Side-chain substitutions in an antibody Fv modelled against a bacterial DUF5615 domain-containing protein

The site on this bacterial DUF5615 domain-containing protein mixes water-shy and water-seeking chemistry. Aliphatic side chains lie among glutamates on its helices, and a strand carries both aromatic and polar groups. A binder has to cover the apolar surface without stranding polar atoms.

Target sequence: MSNDNDLFIRLYLDEDVHGDLGKALRQQGYDVLTVNEAQKNGLSDLQQLEFATEQNRAIFTFNTVDFIELHLQYLTQSRSHSGILVSQQIPIKEAIRRLLLLLNRMTAEEIQGQLYWLPFS

Starting Fv, heavy and light variable domains: VH: QVQLVESGGGVVQPGRSLRLSCAASGFTLSGGASHWVRQAPGKGLEWVAVMIGRRGSTDYVDSVKGRFTISRDNSKNTLYLQMNRLRAEDTAVYYCAREGFREEGVTGPNGLTNLEVWGQGTTVTVSS VL: DIQMTQSPSSLSASVGDRVTITCRASQGIFYFLGWYQQKPGKAPKRLIYAAKILDSGVPSRFSGSGSGTEFTLTISSVQPEDFVTYYCLQTLSYPYTFGGGTKVEIK

Here is the predicted structure of the unmutated complex.
Amino acid sequence: MSNDNDLFIRLYLDEDVHGDLGKALRQQGYDVLTVNEAQKNGLSDLQQLEFATEQNRAIFTFNTVDFIELHLQYLTQSRSHSGILVSQQIPIKEAIRRLLLLLNRMTAEEIQGQLYWLPFS
Amino acid sequence: QVQLVESGGGVVQPGRSLRLSCAASGFTLSGGASHWVRQAPGKGLEWVAVMIGRRGSTDYVDSVKGRFTISRDNSKNTLYLQMNRLRAEDTAVYYCAREGFREEGVTGPNGLTNLEVWGQGTTVTVSS
Amino acid sequence: DIQMTQSPSSLSASVGDRVTITCRASQGIFYFLGWYQQKPGKAPKRLIYAAKILDSGVPSRFSGSGSGTEFTLTISSVQPEDFVTYYCLQTLSYPYTFGGGTKVEIK
């Protein structure tokens, strides 16, 4: 029963992501959960990734270096996650634009176990 | 068996054109990113161009912009490099290369998997 | 464009020596770096991707380390077949850029 919502990416927004980003994505019809809404404030990056994976959600974060390192750890351990989207710190309108481009092109199945650094524009 | 085979190299005069081909087997080119890399005689490697994903977004090194065009024929599973207004400095072995395989789902311009699969190259010589 | 400065451009070693090759990026590239080996007359072969992950079938004497701007390829005990040329490649952004190469020669 692993393929509910396999067509559309479901998101988990890391603690450092401004709440307005989540609101904008929901207005476009995406299923979004924030760390604050999940009551998961203060967890380590590994714990956040594990929780996102339990929820079948890709995590979006500005904590690029730490999440690249987690992804590499998963690769060497033959572990899988539900997707990692990383970005440098950029204005919220630009972050929304880049996320929507990816979300419109990719399915949840296609992002499974993958890390994407959002394009520099 | 995954393989890339380049062809179409030759000796041409400056100002002329050539089209290189890269035939892929064992995987489908339309997913992922496919690249051209060149190496002048006795010199290092230089990245030339990329075609990315099903939409076929492209990018080029500055020295070839406006002269070279990367394209793809999905029905023939073949990547092309159209090289116009050739110059002596374009003399090189041209390699076709592929970023990581589809199973990991790598797409877009930022690949941690780098250039995994390479062809054996085709030689272009531009001389009068 | 991101410049990759590879050093040394050449080195001499004896079989069994430890060999170290360095690449520096002109800006941070996180782990978006690969290491390649090229034998004369042949296409490059990937050794390492993501700065530190050894490609399948590559001998364990090869290792990669570093992140950000400084990266190292190490051959712990060089073998006769390792006296060839090595390149680094950054893949954070286009244009992808190679280091200038390091030719490893037998002493």

Residues are numbered sequentially along each chain, not by an antibody scheme. All structures were predicted, and all effects on binding were computed from them rather than measured. Each candidate was made from, and compared with, the running best, initially the starting Fv.

(1) Light A50L replaced a CDR-L2 alanine that grazed target Leu72. Predicted binding was greatly reduced. No reliable pose emerged, suggesting that the space beside this helix could not take a branched side chain.

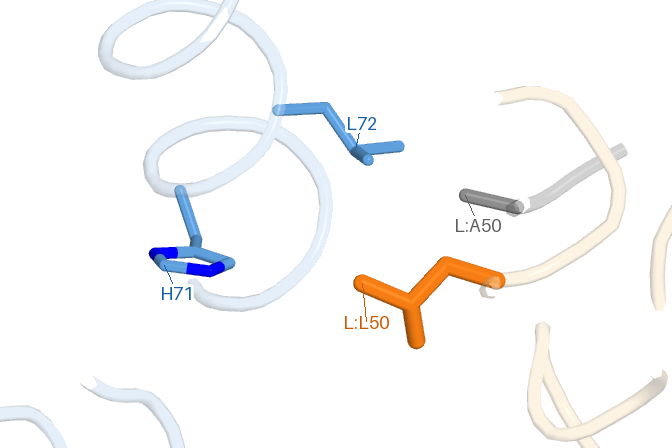
Light A50L near target His71 and Leu72, with the old side chain gray, the new one orange and target residues blue. Dashes in these pictures mark polar contacts in a single prediction; the text follows the consensus of the predictions, so the two can differ.

(2) Heavy G105S altered a CDR-H3 glycine with no consistent target contact. Predicted binding was essentially unchanged, and the running best stood. The serine only brushed target Glu110, probably too lightly to matter.

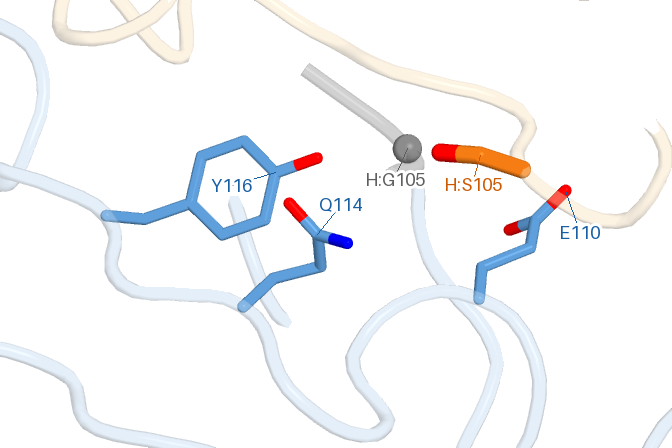
Heavy G105S with target Glu110, Gln114 and Tyr116.

(3) Light L92Y exchanged the CDR-L3 leucine that lay against target Trp117. The candidate scored far below the running best. It had no dependable pose; a rigid phenol ring may not have fitted where the leucine did.

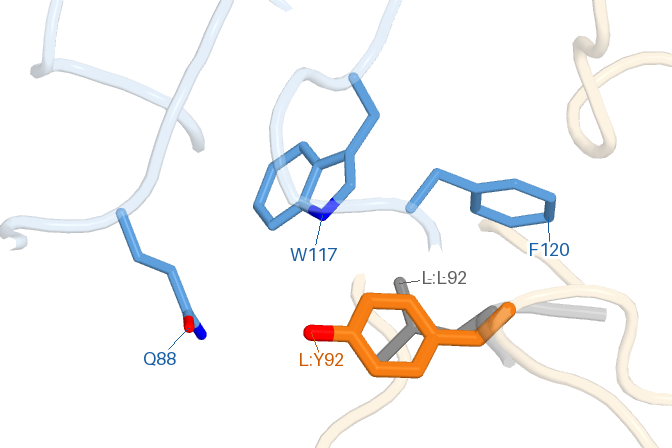
Light L92Y with target Gln88, Trp117 and Phe120.

(4) Heavy I52V+R102N changed residues in CDR-H2 and CDR-H3, neither in steady contact with the target. Predicted binding was improved, and both substitutions were carried forward. Val52 remained uninvolved, whereas Asn102 hydrogen-bonded to the backbone of target Gln112 and packed against target Gln114. A short amide suits an exposed backbone and plausibly explained the gain, although neither substitution was tested alone.

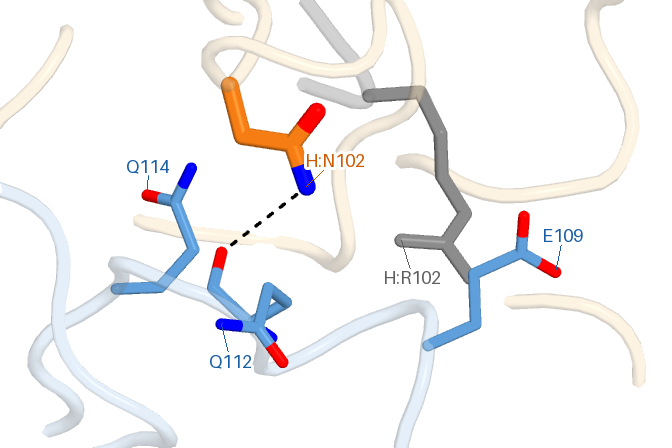
Heavy R102N with target Glu109, Gln112 and Gln114, the old binder superimposed on the new pose.

(5) Heavy G31S added a side chain to a CDR-H1 glycine at the fringe of target Glu110. The predicted effect was negative. The serine made the same marginal contact, leaving the result unexplained; the loop may have needed glycine's small size or backbone freedom.

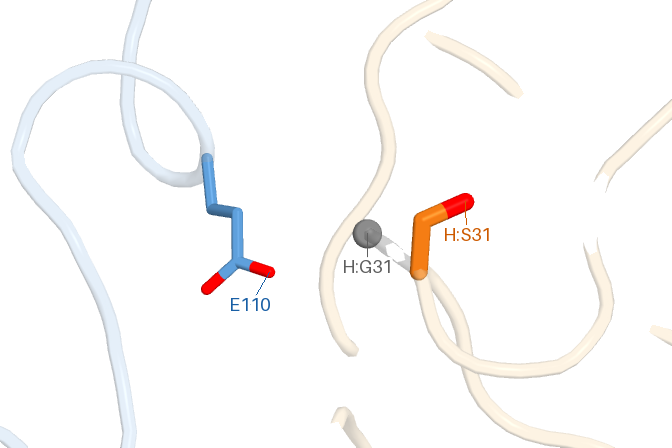
Heavy G31S beside target Glu110.

(6) Heavy E103N+light L92R replaced a CDR-H3 glutamate skimming target Ser78, Arg79 and Ser80, and the leucine on target Trp117. By the score, this candidate was far inferior. Heavy Asn103 met target Leu75, and heavy Glu104 and Leu112 gained contacts with target Ser80 and His71, respectively. Light Arg92 still reached the tryptophan, but light Phe32 lost it. A long, charged side chain may have disturbed that apolar cluster, though the heavy substitution could also have contributed.

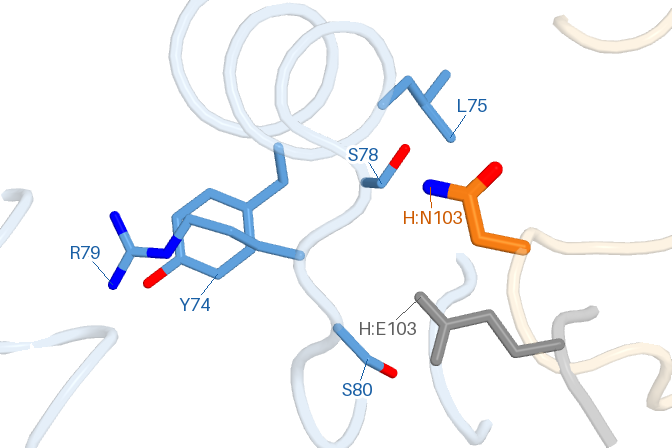
Heavy E103N with target Tyr74, Leu75, Ser78, Arg79 and Ser80.

(7) Heavy E99D shortened a glutamate at the base of CDR-H3 that had no stable target contact. This was predicted to impair binding severely. The complex could not be modelled with confidence. Target contacts offered no explanation, but the longer side chain may have supported the loop from within.

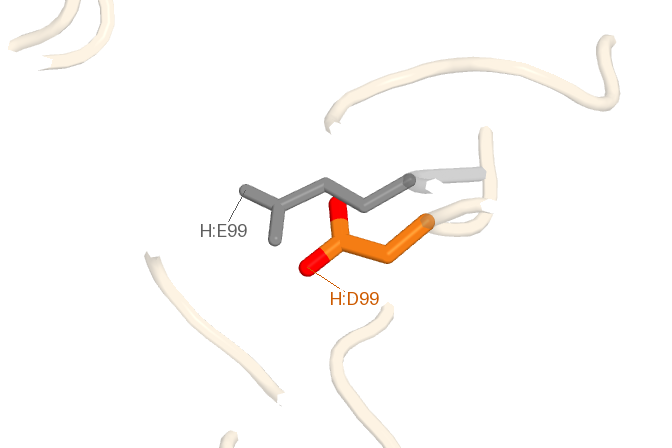
Heavy E99D, with no target residue near enough to be drawn.

(8) Heavy R55G+E103K+V106H+T107G altered CDR-H2 and CDR-H3. Arg55 had rested on target Asn104 and Arg105, hydrogen-bonding to the former's backbone, and Val106 on target Glu109. Glu103 had grazed target Ser78 to Ser80, and Thr107 target Glu110 and Gln114. The candidate scored above the running best and replaced it. Gly55 and Lys103 made no steady contact, and Gly107 only brushed target Glu110, Gln114 and Tyr116. His106 kept the packing on target Glu109 and added a hydrogen bond to it. Offering a donor to an acidic residue may have helped, but the four contributions were not separated.

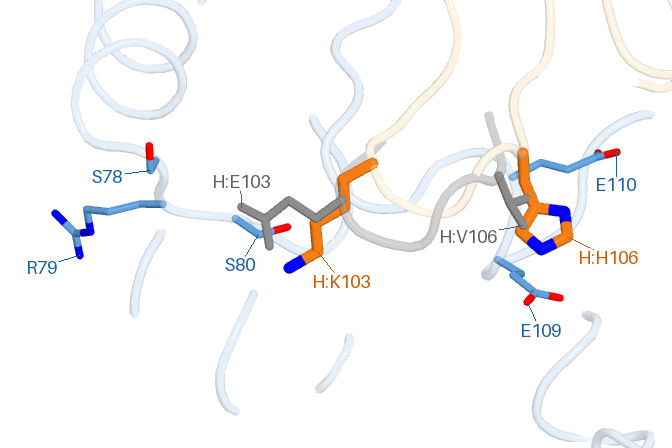
Heavy V106H and E103K with target Ser78, Arg79, Ser80, Glu109 and Glu110.

(9) Heavy G31L+H106Y+L112I+light F32L changed the glycine near target Glu110, the histidine bonded to target Glu109, and the residues packed against target Leu115 and Trp117, respectively. The predicted effect was strongly negative. No credible pose remained. Reshaping three contacts while enlarging a glycine may have been too disruptive, and no single cause could be assigned.

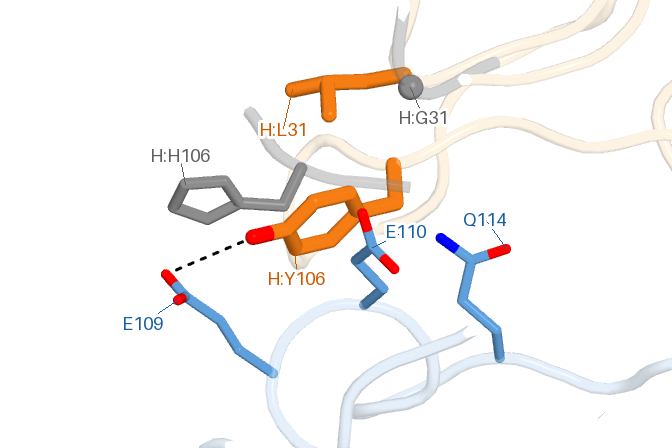
Heavy H106Y and G31L with target Glu109, Glu110 and Gln114.

(10) Heavy N102D+L112F replaced the asparagine then bonded to the backbone of target Glu109 and Gln112 and touching target Gln114, along with the leucine on target Leu115. Predicted binding was sharply reduced. Asp102 had no steady contact, and Phe112 lay instead against target Ile68, His71, Leu72 and Leu75. Aspartate cannot donate a side-chain hydrogen bond to a backbone carbonyl, and the ring may have pulled the loop away from the strand; either could have been responsible.

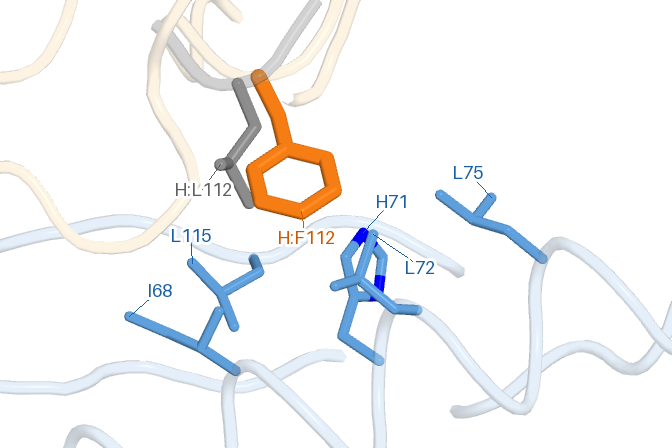
Heavy L112F with target Ile68, His71, Leu72, Leu75 and Leu115.

(11) Heavy E99N put a neutral amide in place of the glutamate, which by then grazed target Phe120. This candidate scored below the running best. Asn99 made no consistent contact. Heavy Pro109 gained packing on target Tyr116, but the backbone bond from heavy Gly108 to that tyrosine disappeared, as did the contact of light Lys52 with target Leu72. As with aspartate, a shorter side chain may have supported CDR-H3 less well.

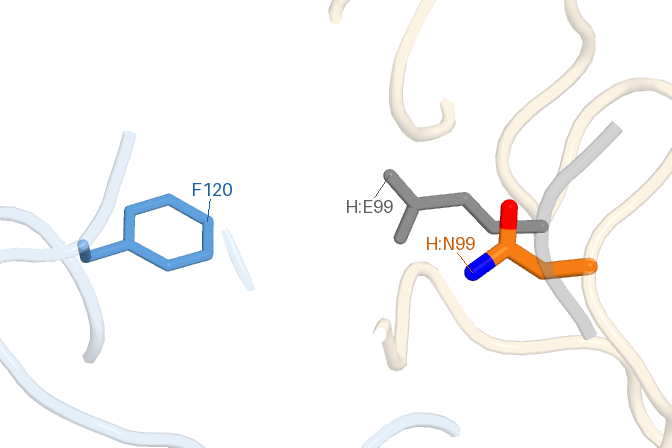
Heavy E99N near target Phe120.

(12) Heavy P109M replaced a CDR-H3 proline that touched target Phe120 and hydrogen-bonded through its backbone to target Tyr116. The predicted effect was positive, and the candidate became the running best. Met109 packed against target Tyr116, and light Ala50 settled onto target Leu72. The proline's contacts were lost, as was the heavy Gly108 backbone bond to the tyrosine. A flexible thioether against an aromatic ring apparently outweighed these losses.

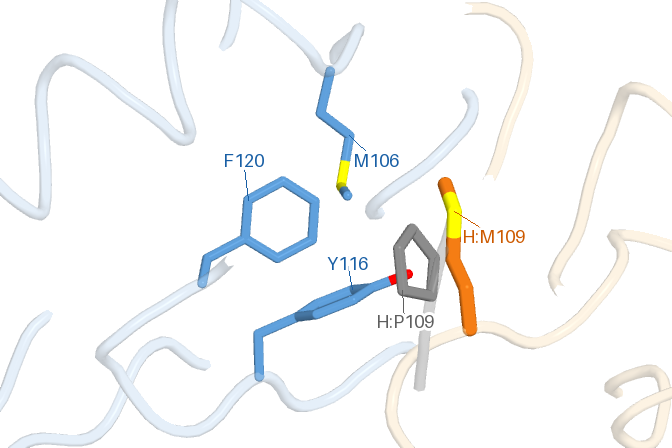
Heavy P109M with target Met106, Tyr116 and Phe120.

(13) Heavy H106Q+N110D changed the histidine on target Glu109 and a CDR-H3 asparagine that covered target Tyr116 while hydrogen-bonding to target Gln114 and the Leu115 backbone. The pair was predicted to impair binding. Gln106 merely brushed target Gln112 and Gln114. Asp110 kept the backbone bond and touched the target glutamine, but lost the bond to it and the tyrosine contact. Heavy Asn102 also released target Gln112. Heavy Arg54 gained a backbone hydrogen bond to target Glu110, and heavy Met109 packed there, apparently without making up for the thinner polar network.

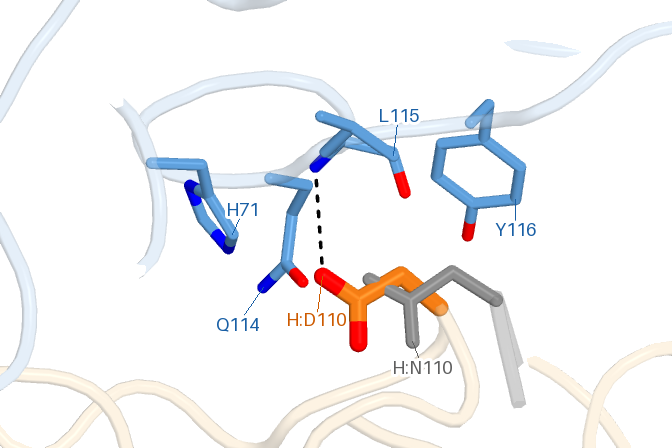
Heavy N110D with target His71, Gln114, Leu115 and Tyr116.

(14) Light Y94D removed a CDR-L3 tyrosine that just reached target Ser121. The result was inferior by the score. Asp94 made no steady contact, and heavy Asn110 lost its bond to target Gln114, hinting that the ring had helped position CDR-H3.

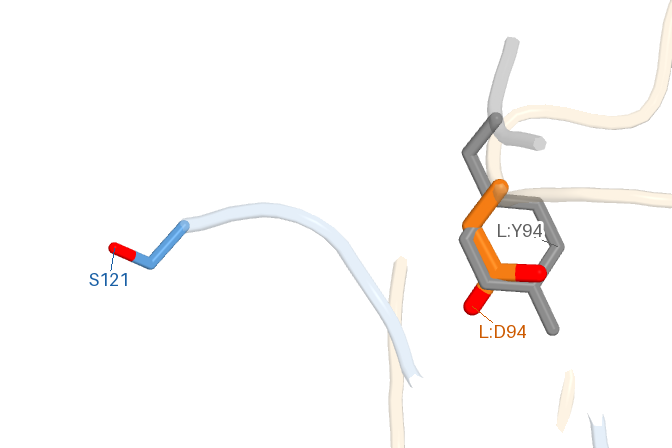
Light Y94D near target Ser121.

(15) Heavy N102D+H106Y+light Y31R+L92F replaced the asparagine bonded to the target Gln112 backbone, the histidine on target Glu109, a CDR-L1 tyrosine and the leucine on target Trp117. The tyrosine had covered target Ile68, Glu69 and Leu72 and hydrogen-bonded to the glutamate. Predicted binding was reduced. The pose shifted: light Arg31 formed a salt bridge with target Glu69 and kept Leu72 but not Ile68, while light Phe92 stayed on the tryptophan. Heavy Asp102 moved to target Leu75, and heavy Tyr106 to target Ser80, Gln112 and Gly113. New heavy contacts arose with target His71, Ser78 and Gln114, but heavy Arg54 lost its salt bridge to target Glu110, and heavy Asn110 its hold on target Gln114 and Tyr116. The rearrangement probably cost more than it supplied, though no one substitution could be blamed.

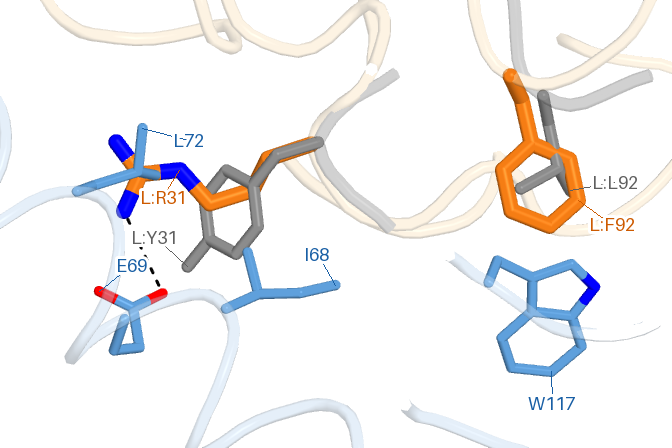
Light Y31R and L92F with target Ile68, Glu69, Leu72 and Trp117.

(16) Light L92W placed an indole where the leucine met target Trp117. Predicted binding was markedly reduced. Trp92 kept that contact and heavy Leu112 gained target His71, but light Phe30 left the target tryptophan, light Ala50 left target Leu72, and the bond from heavy Asn110 to target Gln114 broke. The extra bulk probably displaced neighbouring contacts.

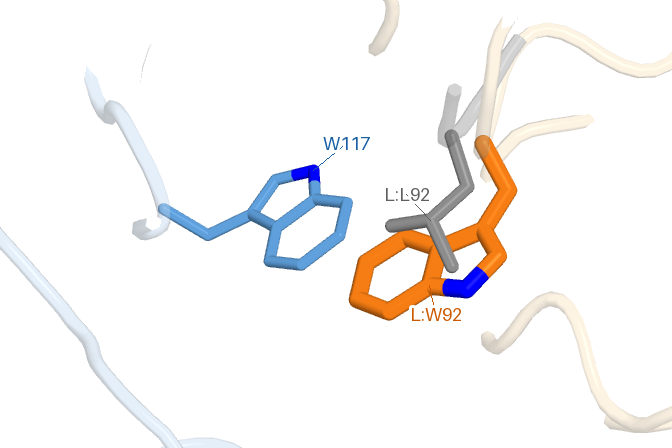
Light L92W beside target Trp117.

Candidate 12 was the best overall, carrying heavy I52V+R55G+R102N+E103K+V106H+T107G+P109M and an unaltered light chain. It scored far above the starting Fv, with a confidently modelled interface.

Final Fv: VH: QVQLVESGGGVVQPGRSLRLSCAASGFTLSGGASHWVRQAPGKGLEWVAVMVGRGGSTDYVDSVKGRFTISRDNSKNTLYLQMNRLRAEDTAVYYCAREGFNKEGHGGMNGLTNLEVWGQGTTVTVSS VL: DIQMTQSPSSLSASVGDRVTITCRASQGIFYFLGWYQQKPGKAPKRLIYAAKILDSGVPSRFSGSGSGTEFTLTISSVQPEDFVTYYCLQTLSYPYTFGGGTKVEIK

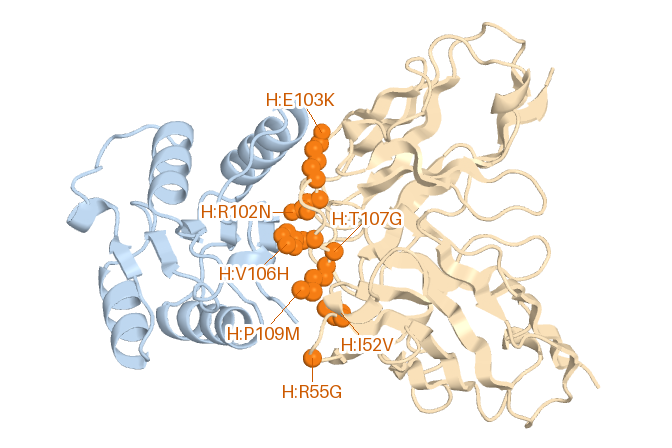
The final complex, with the target pale blue, the binder pale orange and side chains differing from the start as orange spheres.

For this target, the predictions favored close apolar packing from the light chain: Phe30, Tyr31, Ala50 and Ile53 along the helix from target Thr64 to Thr76, with the tyrosine hydrogen-bonded to target Glu69, and Phe30, Phe32 and Leu92 around target Trp117. In the heavy chain, they favored neutral amides at 102 and 110 for target Gln112, Gln114 and Leu115, with Met109 on target Tyr116 and Leu112 on target Leu115. Heavy Arg54 paired with target Glu110, His106 lay on target Glu109, and Lys103 hydrogen-bonded to target Ser78. The predictions argued against larger side chains at light 50 and 92 or heavy 31, and against shortening heavy Glu99 or replacing light Tyr94 with aspartate, although those last two residues hardly touched the target. Aspartate at heavy 102 or 110 also appeared unfavorable, but was tested only in combinations.